The binder, a nanobody, covered a patch of a RidA family protein from Bacteroidota where an oily helix face met neighbouring loops. These structures and binding outcomes came from computation, and none was measured. Numbering runs sequentially along each chain, without an antibody scheme.

Target: MSDQINYINPEGLFKSPAFSQAVTVQGKGKTIYIGGQNAADAEAKLVGCDDIGKQTEQAMKNIQLILEACGAGFQHLVKMTIFMVDGQDVMKGFEASQKFLGQSKNPPAVSVVKVAALGRPEYLVEIEGIAFLPE

Starting nanobody: QVQLVESGGGLVQAEGSLRLSCLVSGDIGSRYRLGWYRQAPGKQREFVARIDGGGSIVYADSVRGRFTISKDNSKKTLYLQMGSLQPEDTAVYYCRLEVLYAYWGQGTQVTVSS

The predicted pose of the binder on its target:
């Protein structure tokens, strides 16, 4: 593992295996800005109508495809921001994401934000991220 | 919603044994820590033991060798097997889950008489 990525969890803050409090990145490499992903497949068709778990799974599959196209994987993810429509169960989304993130020893920094609506009324979740691929 | 329900507390003689259970309901994924804390009257709540989703276990020094933490994933239940109990182990025992947030059960009383 490169010394260019460090996971920071200070003693004075809540510690959880679900996220890091901060991630530092330094040195040469490729920073990947991942646009917000909704539960839309390649044909822009909704996957998982009214189902936050299925929608999260599809959004994560989309992120996986983006990472792979950049030569990266989920181990390179340093930040995630999850926008979720108010009223949805955050923990169901969290569980669905674990199939993709559960193998990493060091989780990214994470924000979860409740919103009134997303870009389309049928979207329950949007996930964006930042990854770093060291040289 | 995530909920934690403890059971198994009670009165036990010194040197006795007791098993605590914590039923975990709701979706918690694979990246979590589950553990036990206790609070004796007039004292701060203190760590007892924890197990994470990968099976890594940590004990407080005061209980190492006497207590065993385990989980049964099929029953969604966390256990604390307490042996060689002493009056100093008297406390309310709390189940704690750490995921995106921290969750506590309501606690179960353990009383060890001499």
């Amino acid at each position: 593992m490169s010394d260019q990525i460090n996971y920071i969890n200070p003693e004075g803050l809540f510690k959880s295996p679900a996220f890091s409090q901060a991630v530092t990145v330094q040195g040469k490499g490729k920073t990947i800005y991942i646009g917000g992903q909704n539960a839309a497949d390649a044909e822009a068709k909704l996957v998982g109508c009214d189902d936050i778990g299925k929608q999260t799974e599809q959004a994560m599959k989309n992120i996986q495809l983006i990472l792979e196209a950049c030569g990266a994987g989920f181990q390179h993810l340093v930040k995630m921001t999850i926008f979720m429509v108010d009223g949805q169960d955050v923990m169901k989304g969290f569980e669905a994401s674990q199939k993709f993130l559960g193998q990493s020893k060091n989780p990214p920094a994470v924000s979860v934000v409740k919103v009134a609506a997303l870009g389309r009324p049928e979207y329950l979740v949007e996930i964006e991220g930042i990854a770093f691929l060291p040289e | 919603q995530v909920q934690l329900v403890e059971s198994g507390g009670g009165l036990v003689q010194a040197e006795g044994s007791l098993r605590l259970s914590c039923l975990v309901s709701g979706d918690i994924g694979s990246r979590y820590r589950l553990g036990w804390y206790r609070q004796a009257p007039g004292k701060q709540r203190e760590f007892v033991a924890r197990i994470d989703g990968g099976g890594s276990i940590v004990y407080a020094d005061s209980v190492r060798g006497r207590f065993t933490i385990s989980k049964d994933n099929s029953k969604k239940t966390l256990y604390l097997q307490m042996g060689s109990l002493q009056p100093e182990d008297t406390a309310v025992y709390y189940c704690r889950l750490e995921v995106l947030y921290a969750y506590w059960g309501q606690g179960t009383q353990v009383t060890v008489s001499s």

The nanobody's CDR3 lay against target F14, S16, M91 and F94, while CDR1 reached target P17, E95, Q98, S104 and P107. Each variant was built on the template, the best design so far, and compared with it.

Introducing G55→D in CDR2 and Y101→G in CDR3 gave much looser predicted binding. G55 had made no lasting contact, and Y101 had only grazed target F14 and V90. The variant could not be placed reliably, which such light contacts did not explain.

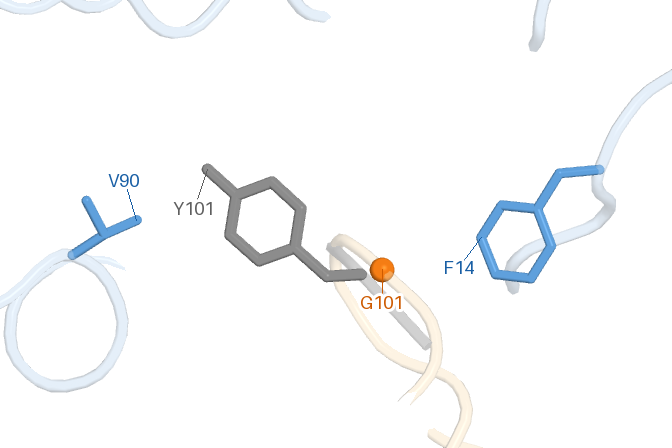
Y101→G near target F14 and V90, with the old side chain gray, the new one orange and target residues blue. The close-ups each come from a single predicted structure, whose polar contacts are dashed; the description keeps to bonds found in a majority of the models.

I28→V and R33→K in CDR1, with V99→P, were predicted to be highly detrimental. I28 had brushed target M91 and F94, and R33 had rested on target P17. V99 had packed against M91 and F94 while its backbone hydrogen-bonded to target S16. No dependable pose emerged, perhaps partly because proline restricts the backbone and lacks an amide hydrogen to donate.

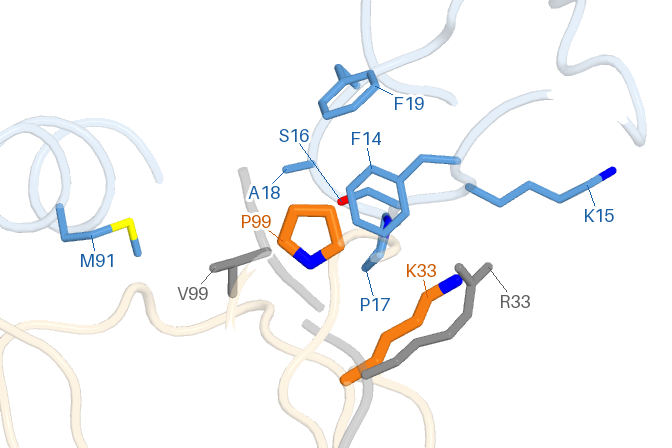
V99→P and R33→K beside target F14 through F19 and M91.

Pairing G55→D with E98→D improved predicted binding, and this variant became the template. D55 stayed clear of the target, and the shorter D98 still leaned on target F14. Binder L100 gained contact with target V112, suggesting that CDR3 had settled differently, though neither edit could be credited alone.

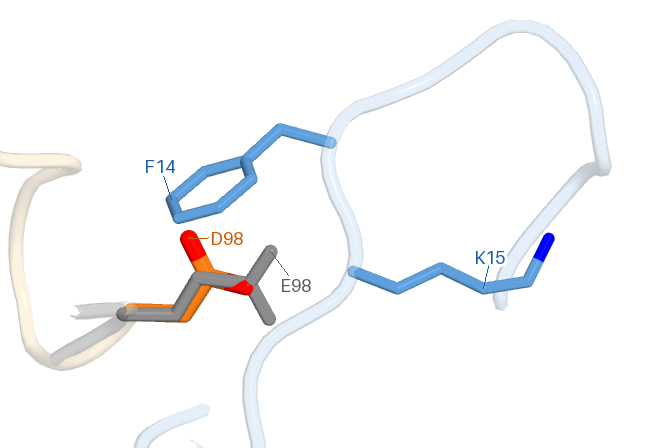
E98→D beside target F14 and K15.

With R33→G and Y101→G, modelled binding became far weaker. Position 33 traded its packing on target P17 for a faint touch on F14, and position 101 lost its light contacts. Binder Y103 gained target M91, but binder R31 lost its hydrogen bond to target S104, and binder A102 left F14. Removing two large side chains may have let both loops shift.

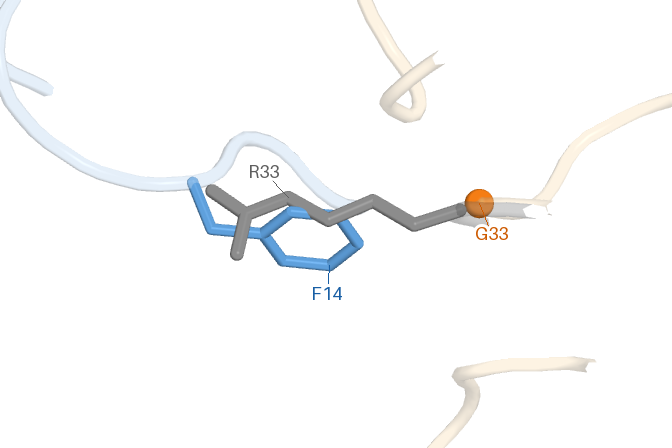
R33→G near target F14.

R33→N with Y101→L was expected to be very harmful to binding. A smaller, neutral amide replaced the arginine lying on target P17, and leucine replaced the ring skimming target F14, V90 and V112. Without a credible pose, the cause remained open.

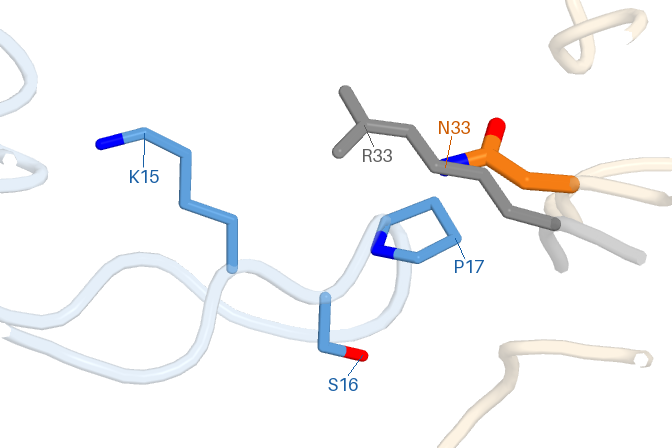
R33→N beside target K15, S16 and P17.

G54→D and I57→P in CDR2, together with V99→F, severely impaired predicted binding. Neither CDR2 position held the target before or after. F99 kept the backbone bond to target S16 and extended its packing from M91 to A18 and F94. However, binder R33 lost target P17 and binder L100 lost target V112, so a better-looking local fit came with costs elsewhere.

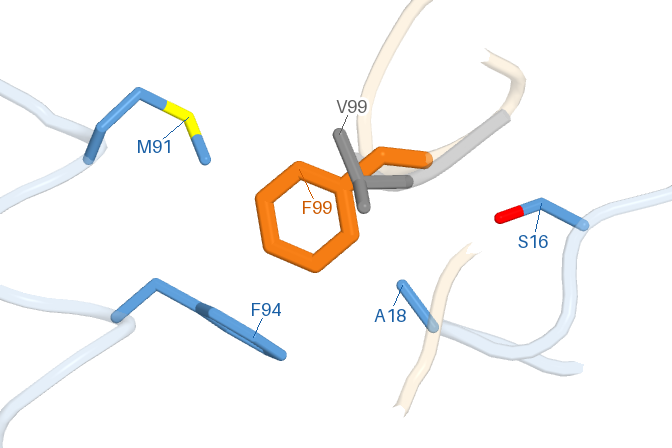
V99→F among target S16, A18, M91 and F94.

Introducing R31→W and L100→F loosened computed binding greatly. R31 had packed on target P17 and P107 and hydrogen-bonded to the backbone of target L101 and S104. Tryptophan lay against target F94, Q98 and Q103 without those bonds. F100 kept target V112 and exchanged F94 for A18, F19 and V110. The added aromatic packing plausibly failed to repay the loss of arginine's polar anchoring.

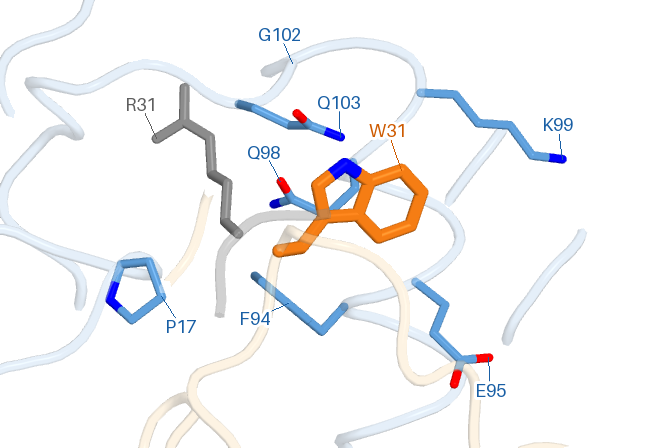
R31→W among target P17, F94, Q98 and Q103.

I28→F, R31→I and L100→E were predicted to be strongly unfavorable, leaving no trustworthy pose. Phenylalanine added bulk near target M91 and F94, and isoleucine could not offer arginine's side-chain hydrogen bonds. Glutamate put a charge where leucine had met target F94 and V112, probably a poor trade, since burying a carboxylate means stripping away its water.

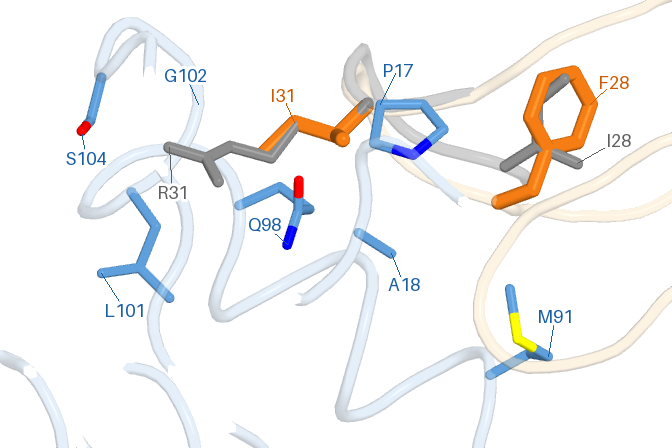
R31→I and I28→F near target P17, M91, Q98 and S104.

Y101→W with Y103→N sharply reduced predicted affinity. Both tyrosines had been peripheral, the first skimming target F14, V90 and V112 and the second target M91. The modelled complex was too uncertain to interpret, and the old contacts offered little explanation.

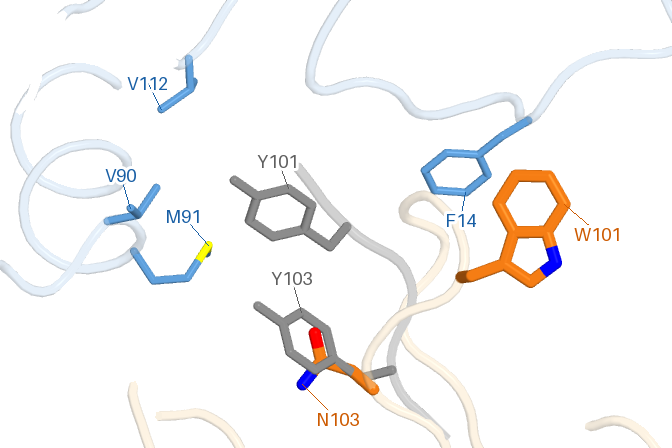
Y101→W and Y103→N near target F14, V90, M91 and V112.

When G29→P and R31→Y entered CDR1, predicted binding was much weaker and no pose was convincing. G29 had only brushed target E95, but proline may have constrained the loop. Tyrosine probably could not reproduce arginine's bonds to the target backbone at L101 and S104.

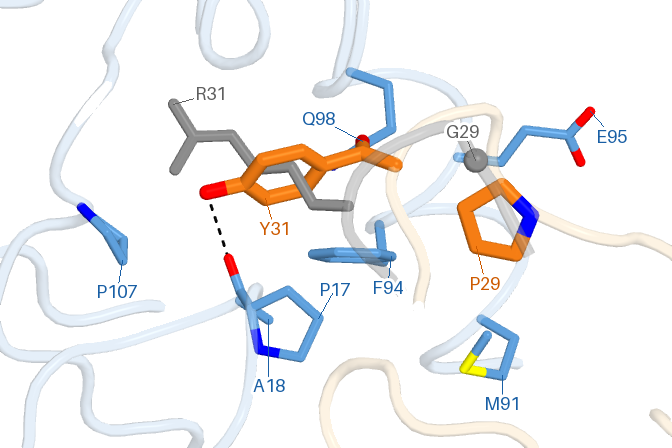
R31→Y and G29→P near target P17, E95, Q98 and P107.

Y32→S with L100→I was computed to be very detrimental. Y32 had grazed target P17, while L100 had nestled against target F94 and V112. Serine removes a ring, and isoleucine branches closer to the backbone than leucine. Either might have altered loop packing, but there was no reliable pose to tell.

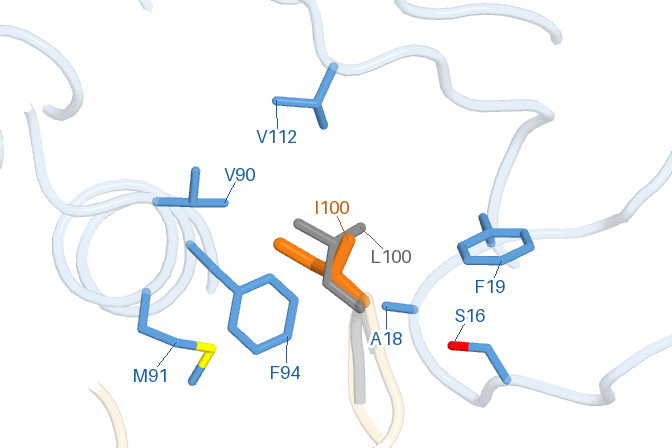
L100→I near target F19, F94 and V112.

R31→S with R33→D impaired predicted binding, though less drastically. S31 hydrogen-bonded to target Q98 but gave up arginine's bonds to target L101 and S104. D33 still sat against target P17, so that contact did not require a positive charge. Serine seemed too short to replace R31 fully.

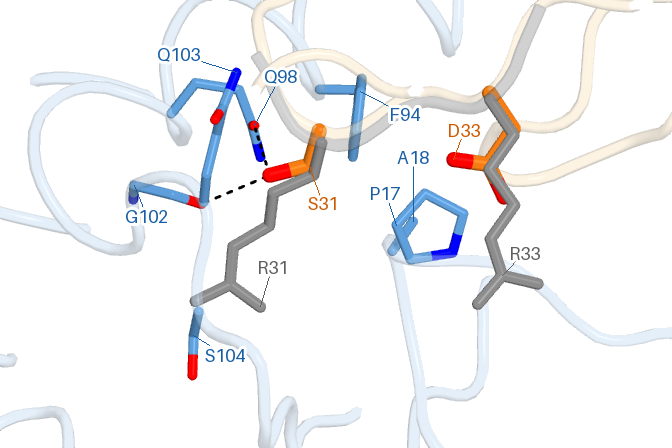
R31→S and R33→D near target P17, Q98 and S104.

Combining V99→F with Y101→G gave tighter predicted binding, and both edits were carried forward. F99 retained the backbone bond to target S16 and spread across target A18, V90, M91 and F94, a hydrophobic patch suited to a broad ring. G101 just brushed target F14. Binder Y32 gained M91 and F94, and binder D27 gained a backbone bond to target E95, although binder L100 left F94 and binder R31 lost target P17 and L101. Both edits had appeared in weaker variants, so removing the tyrosine may have helped by making room for the phenylalanine.

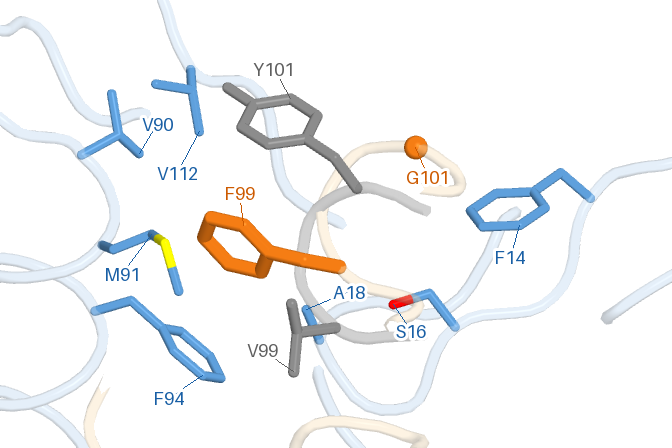
V99→F and Y101→G among target F14, S16, A18, V90, M91 and F94.

D27→N, R31→K and R33→K were predicted to be deeply damaging, and the binder found no clear placement. D27 had held target E95, R31 had bonded to the backbone of target G102 and S104, and R33 had touched target P17. Lysine preserves charge but lacks arginine's flat, multi-donor tip, which may have mattered at position 31.

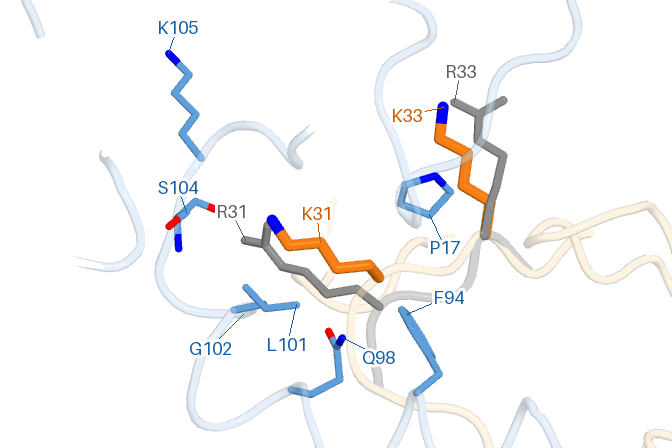
R31→K and R33→K near target P17, G102 and S104.

R33→G, G54→D and I57→P improved predicted binding, making this the new template. G33 barely reached target P17, but binder R31 regained it. D54 now lay against target Q103 and bonded to it through the backbone, while P57 remained out of contact. Binder G29 also bonded to Q103, and binder S30 met target Q98. Removing R33 may have let the loops settle closer, but all three edits had featured in weaker variants, and their contributions could not be separated.

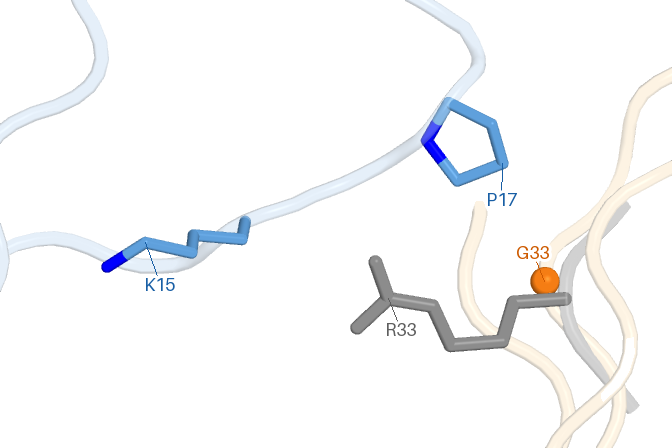
R33→G near target K15 and P17.

That variant was the best overall, with a confidently modelled interface and far stronger predicted binding than the start. It carried R33→G, G54→D, G55→D, I57→P, E98→D, V99→F and Y101→G.

Final nanobody: QVQLVESGGGLVQAEGSLRLSCLVSGDIGSRYGLGWYRQAPGKQREFVARIDGDDSPVYADSVRGRFTISKDNSKKTLYLQMGSLQPEDTAVYYCRLDFLGAYWGQGTQVTVSS

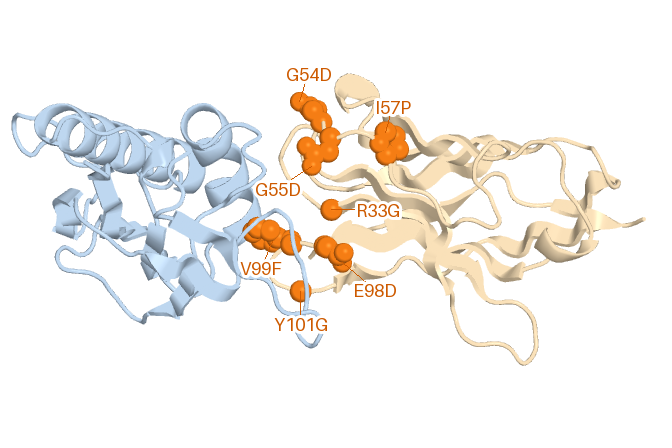
The final complex, with the target pale blue, the binder pale orange and side chains that differ from the start as orange spheres.

The predictions favored a hydrophobic centre with a hydrogen-bonded rim. At the centre, they preferred phenylalanine at binder 99, paired with glycine at 101, to cover target A18, V90, M91 and F94 while keeping the backbone bond to S16. Binder L100 supplied aliphatic packing on target F19 and V112, binder Y32 laid a ring on M91 and F94, and binder D98 and A102 met target F14. At the rim, they favored arginine at binder 31 to reach the target backbone around Q103 and S104, with binder D27 at target E95 and binder G29 and D54 at Q103.

Every variant replacing R31 or L100 was predicted to bind worse, as were those with proline at binder 29 or 99, although all contained other edits too. The predictions favored avoiding those changes and judging the rest in combination, since the same edit could accompany a loss with one set of neighbours and a gain with another.